Redesigning a minibinder against PTS sugar transporter subunit IIA

Target, bacterial PTS sugar transporter subunit IIA: MLDPRHIRLSMKAHKKKDAIEELVTILHESGKIGEVQTLVKELLEREKMASTGIGEGIAIPHKLIPGLNDTLMVFGRKKEGVNFDSLDNKPATLFFLILGPEGHNVDHLRLLSKLARILRDPRFRETLQDAGRPEDIISAIRKQEEE

Starting binder: MSLFEIDYNKSKEELAEEFYKLLEEIKKSGKLKDEKKEEKYEEAKKKLKEAVEKYNDIEILVNVFIRYLFKLLK

Modelled complex:
Amino acid sequence: MLDPRHIRLSMKAHKKKDAIEELVTILHESGKIGEVQTLVKELLEREKMASTGIGEGIAIPHKLIPGLNDTLMVFGRKKEGVNFDSLDNKPATLFFLILGPEGHNVDHLRLLSKLARILRDPRFRETLQDAGRPEDIISAIRKQEEE
Amino acid sequence: MSLFEIDYNKSKEELAEEFYKLLEEIKKSGKLKDEKKEEKYEEAKKKLKEAVEKYNDIEILVNVFIRYLFKLLK
Repeated sequence: MLDPRHIRLSMKAHKKKDAIEELVTILHESGKIGEVQTLVKELLEREKMASTGIGEGIAIPHKLIPGLNDTLMVFGRKKEGVNFDSLDNKPATLFFLILGPEGHNVDHLRLLSKLARILRDPRFRETLQDAGRPEDIISAIRKQEEE
Repeated sequence: MSLFEIDYNKSKEELAEEFYKLLEEIKKSGKLKDEKKEEKYEEAKKKLKEAVEKYNDIEILVNVFIRYLFKLLK
């Protein structure tokens, strides 16, 4: 479930590192994680192995985290785009950071796949791009999961 | 698209076979209308095979599959 406090409709980042840091910082500010820079470093190392820019303006930075109790999700939007090395060469404008508990690997992979599936719908992507309030993001995701 | 139906509680090799089957189903379905659909299919298959050989981490493999699936279905 996406917490409204974890939704940023106007990200300020210009580069991949800044975008990941901005998303992680949201979790720190809400009290969900205790340290930012170590996690940012780990996510960037993860990016080097295989970019999480999946195309069509979407990036899903993700990682299994030792000691995490619950899955954490952050949604971010940067309409101007950030380069995430996507295969279609489109900058990412919609971001889903997903941190899953190590040991719950199957659930983590299912979430990634489900999210990727619903993001294939261009109407859903357009709704996320045009959303004016965090509640609109939450409602759109909930509706898309039901269809 | 059947990403949600994959049983992720499998070995790396078994998951790769599931991904190959999905790519083949997409190719056979006639949903690929791109002029270069055969090249994109072969690229996706090749890159997935390379990733299976290079990485033990299933999280990486799923990510690679998703990236090439998006490119294939564009």

All structures and binding changes here are computed predictions, not laboratory measurements.

1. With I58G+I60M+K71Y installed, the binder is predicted to be inferior to the starting design, our baseline. M60 keeps target M49 and adds R46 and A50, Y71 still rests on target L87, and G58 only grazes target L109, as the isoleucine did. Binder N63, however, loses target T52. Glycine may also destabilize helix 3, which supplies most of the interface.

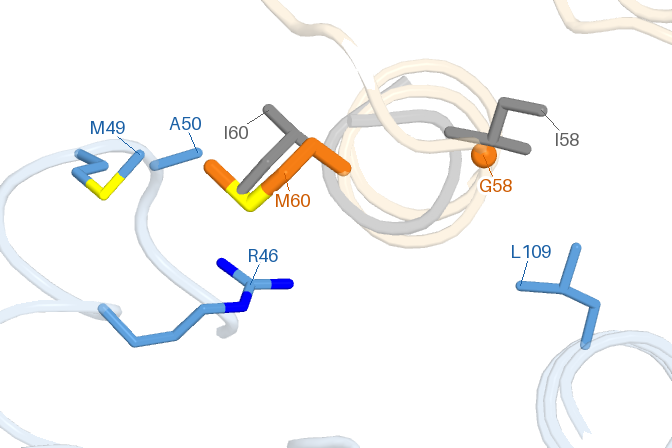
I60M and I58G beside target R46, M49, A50 and L109, with old side chains gray, new ones orange and target residues blue. In every panel, a dashed line is a polar contact in that particular model; only those that persist from model to model count as bonds in the text.

2. Mutant F4E+Y8L+E59D+N63S has its predicted binding roughly preserved, and the baseline stays. The pose shifts: positions 4 and 8 release target R117, L109, R110 and S113, while binder L15 and E18 reach target N105, L109 and V106. D59 trades target H62 and H108 for salt bridges to R46 and K63. S63 hydrogen-bonds to target H62 but loses the S51 backbone. Gains and losses seem to cancel.

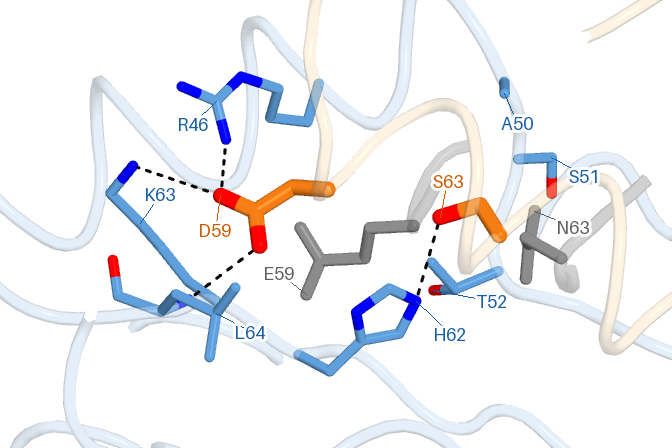
E59D and N63S near target R46, S51, H62, K63 and L64.

3. The predicted outcome of Y8L+Y55H+R67M is a large loss of binding, with no reliable pose. In the baseline, R67 hydrogen-bonds to the backbone of target S51, G53 and D85, which a methionine side chain cannot do, and Y55 bonds to the backbone of target M49. Since design 2 tolerated Y8L, I suspect these two positions more.

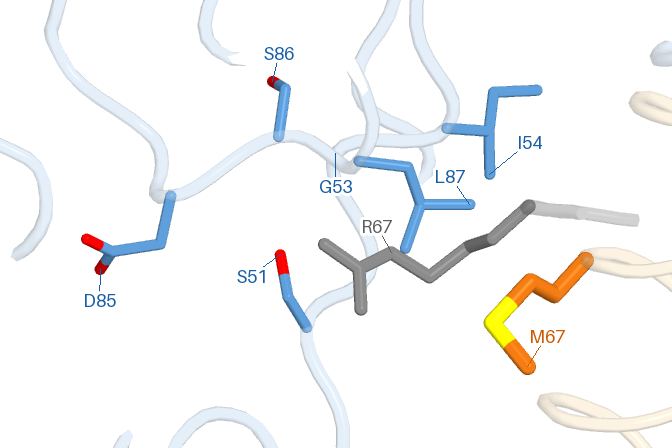
R67M among target S51, G53, I54, D85 and L87.

4. L3N+Y8R+I66S+K74E on the target: probable severe impairment, and the binder cannot be placed with confidence. I66 lay against target I54 and A116, a nonpolar patch that serine would cover poorly. R8 puts a positive charge where tyrosine met target R110. Either could hurt, whereas L3 and K74 had little direct contact to lose.

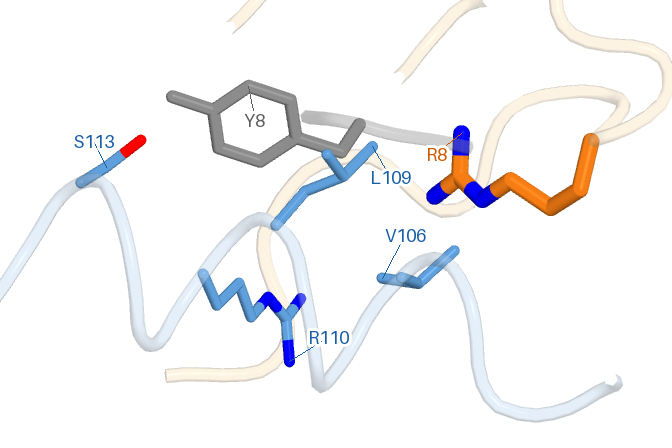
Y8R, laid onto the baseline pose, near target V106, L109, R110 and S113.

5. My guess from the prediction is that E59K+I60D+F70S+L73Y greatly weakens binding. No trustworthy pose emerges, so only the old contacts guide us. Serine removes the ring that covered target I54, I58, A116 and R120. Aspartate puts charge against target M49, lysine reverses the charge beside target K63, and tyrosine adds bulk at target R120.

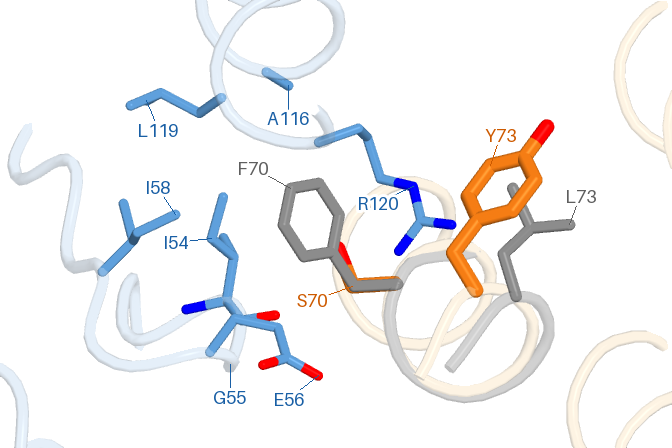
F70S and L73Y, laid onto the baseline pose, near target I54, I58, A116 and R120.

6. With L3H+Y68M+K71I installed, the binder is expected to be far inferior. I71 keeps target L87, but M68 loses it, and H3 finds no lasting partner. The pose shifts, taking binder Y8 off target L109, R110 and S113 as L15 and E18 move in. Design 2 tolerated a similar exchange, so these contacts do not explain the size of the loss.

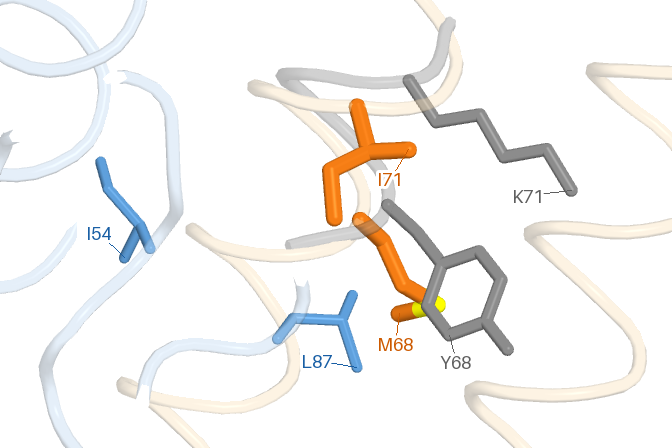
K71I and Y68M near target I54 and L87, with the old binder laid onto the new pose.

7. Mutant F4R+N9Y+Y55Q+E59V has its computed binding sharply diminished. Positions 4, 9 and 55 let go of target R117, V106 and M49, and the pose shifts. V59 touches target H62, K63 and L64, but lacks the glutamate's hydrogen bonds to H108 and the L64 backbone. That site probably wants a polar partner.

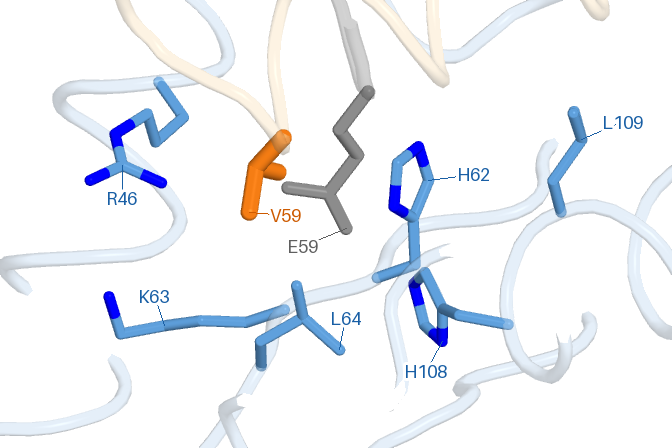
E59V beside target H62, K63, L64 and H108.

8. The predicted outcome of F4Y+E59K+F70Y+L73F is a large loss of binding. K59 keeps the bond to the target L64 backbone but sits near K63, where like charges should repel. Y70 retains target I54 and R120 yet leaves I58 and A116, perhaps because its hydroxyl fits poorly there. F73 only brushes target R120, and Y4 loses R117.

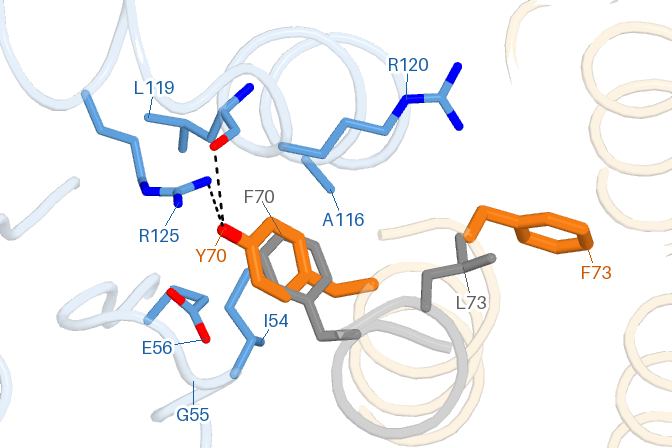
F70Y and L73F near target I54, E56, A116, L119 and R120.

9. F4E+D7E+Y8L+E59D on the target: probable improvement, and this becomes the baseline. E4, E7 and L8 make no lasting contact. Instead the pose shifts, so binder L15 meets target N105 and L109 and S11 hydrogen-bonds to N105. D59 forms salt bridges with target R46 and K63 and keeps the L64 backbone bond. Design 2 differs only in having D7 and S63. Retaining N63, which bonds to the target A50 and S51 backbone, is the likelier advantage, though D7E may contribute.

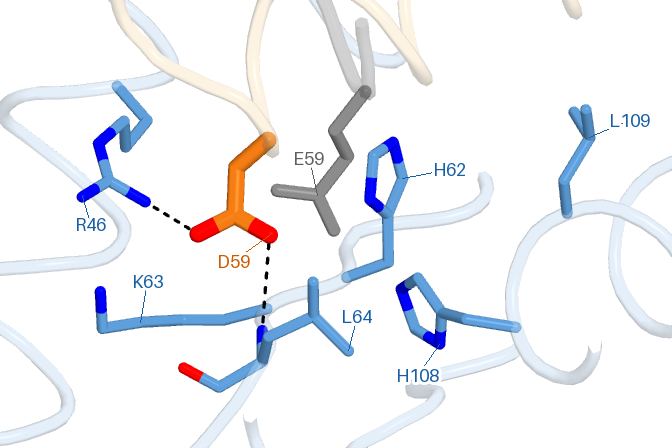
E59D among target R46, H62, K63, L64 and H108.

10. My guess from the prediction is that L15Q+E18L+D57Q+F70M greatly weakens binding, as no dependable pose remains. The swaps remove the acids from two salt bridges, E18 to target R110 and D57 to target R46. They also put a polar group against target L109 and replace the broadly packed F70 ring with a flexible chain. The blame cannot be divided.

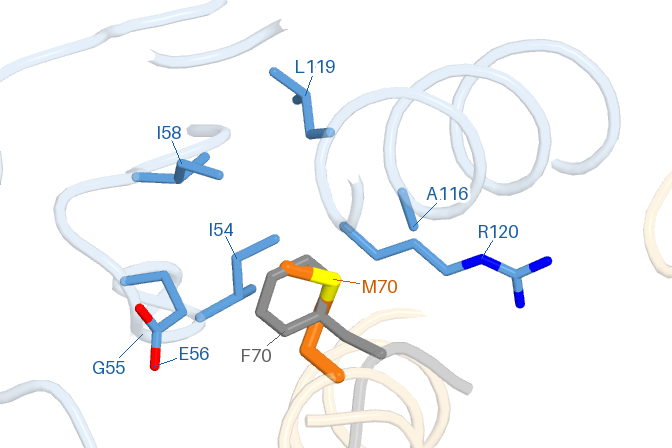
F70M beside target I54, I58, A116, L119 and R120.

11. With E14L+L15W+E18Q+K74F installed, the binder is predicted to be much inferior. W15 keeps target N105 but loses L109, while Q18 keeps V106 but loses L109 and the R110 salt bridge. L14 has no stable contact. F74 adds target E56, and binder L22 and E25 pick up R110, apparently without compensating. Binder I66 also leaves target L109, so poorer coverage of that leucine may matter.

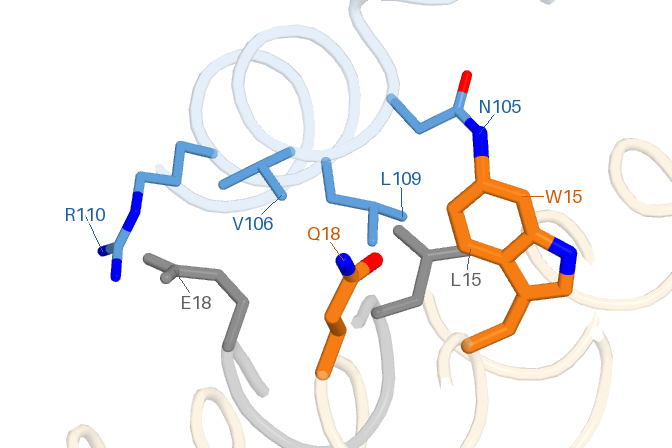
E18Q and L15W facing target N105, V106, L109 and R110.

12. Mutant D59N+I60V+N63S has its modelled binding about preserved, so the baseline stands. N59 gives up both salt bridges but still contacts target R46 and K63 and bonds to the L64 backbone, suggesting that the charge is dispensable. V60 touches target R46 and M49, as isoleucine did. S63 keeps the bond to target H62 but loses those to the A50 and S51 backbone.

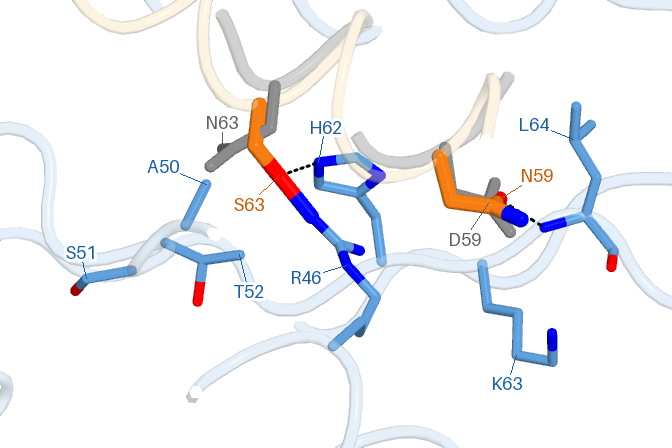
D59N and N63S near target R46, A50, S51, H62, K63 and L64.

13. The predicted outcome of I60V+V62I+N63S+I66L is no real change in binding, and nothing is carried forward. I62 gains target L109, while L66 loses L109 and S113 and keeps L112, so one nonpolar side chain seems to cover for another. V60 holds its contacts, and S63 again bonds only to target H62.

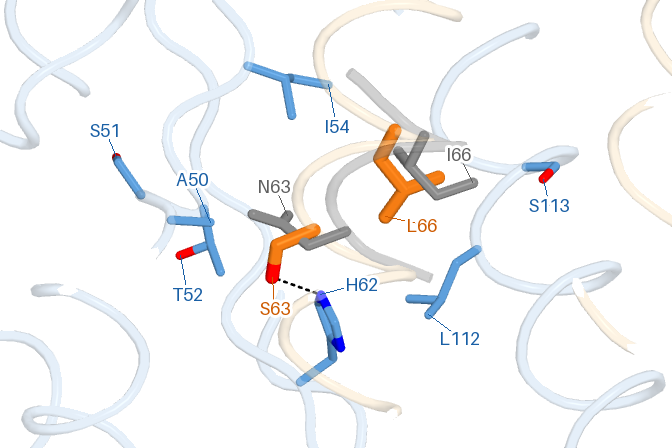
N63S and I66L near target A50, H62, L112 and S113.

14. I58V+D59S+N63V+F70W on the target: probable severe impairment. S59 touches only target R46, losing both salt bridges and the L64 backbone bond, and binder D57 loses its R46 bridge too. V63 has no side-chain hydrogen bonds to offer, and V58 makes only glancing contact. W70 gains a bond to the target I54 backbone but leaves G55 and I58. The dismantled polar network is a plausible cause.

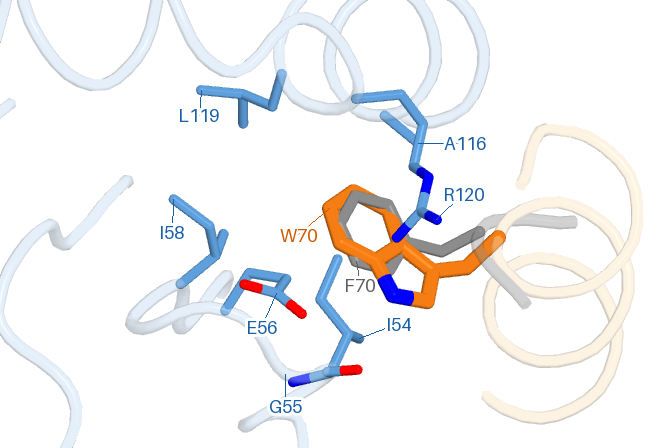
F70W among target I54, E56, A116, L119 and R120.

15. My guess from the prediction is that L22M+D59E+F65K+L69F greatly weakens binding. K65 gives up the phenylalanine's contact with target L109, F69 leaves target S113, and M22 has no lasting partner. The pose shifts, with E59 returning to target H62 and H108 and binder L15 leaving N105 and L109. Glutamate served in the starting design, so I suspect the lost nonpolar packing more.

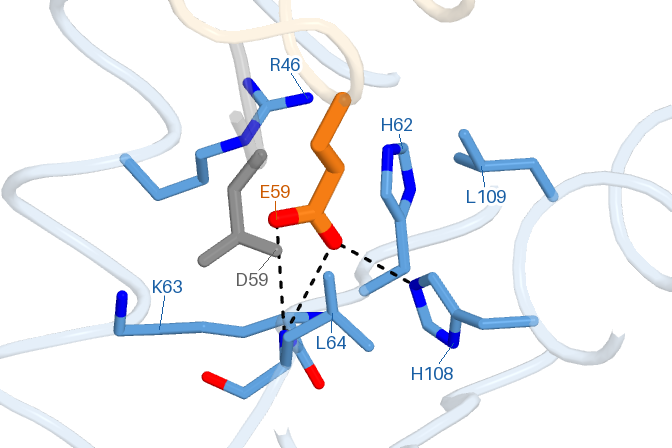
D59E near target R46, H62, K63, L64 and H108.

16. With L22I+D59N+I60V installed, the binder is predicted to be superior and becomes the baseline. L22 merely grazed target S113, whereas I22 sits against L109 and R110. Binder E25 gains a salt bridge to R110, although I66 leaves L109. N59 and V60 behave as in design 12, which differs only in having L22 and S63. The gain therefore plausibly comes from I22, from keeping N63, or both.

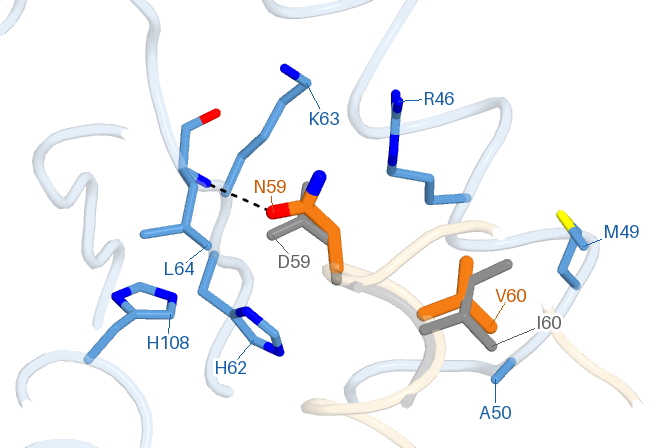
D59N and I60V beside target R46, M49, K63 and L64.

Design 16 is the best overall, with a confidently modelled interface and better predicted binding than the start. It carries F4E+D7E+Y8L+L22I+E59N+I60V.

Final binder: MSLEEIELNKSKEELAEEFYKILEEIKKSGKLKDEKKEEKYEEAKKKLKEAVEKYNDINVLVNVFIRYLFKLLK

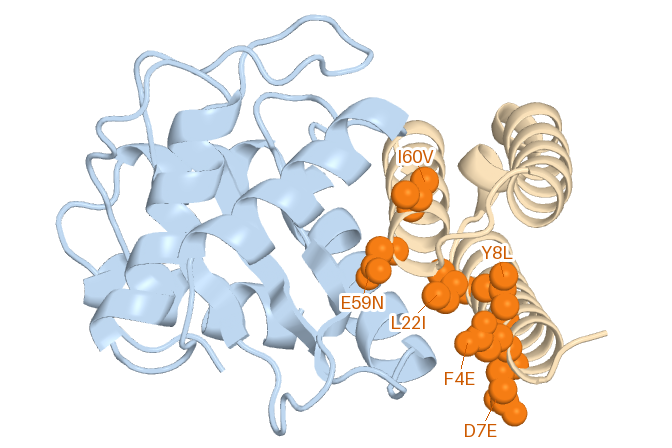
The final complex, with the target pale blue, the binder pale orange and side chains that differ from the start as orange spheres.

The predictions favor nonpolar coverage of the target helix around L109, supplied by binder L15, F19, I22 and F65, with acidic E18 and E25 pairing with target R110. In this pose, aromatics at binder positions 4 and 8 are unnecessary. Farther along, they favor an aliphatic residue at 66 against target L112, and phenylalanine at 70 against target I54, I58, A116 and R120. Every replacement of F70 came with a large predicted loss, though always alongside other swaps.

At the polar end, the predictions favor binder D57 beside target R46, and asparagine or aspartate at 59 to bond to the target L64 backbone. Valine or isoleucine at 60 suits target M49. Asparagine at 63 reaches the target A50 and S51 backbone, with serine tolerated, and R67 is worth keeping against target I54 and L87. They argue against lysine, valine or serine at 59, glycine in helix 3, and polar or charged replacements at the nonpolar positions 15, 60, 65, 66 and 70.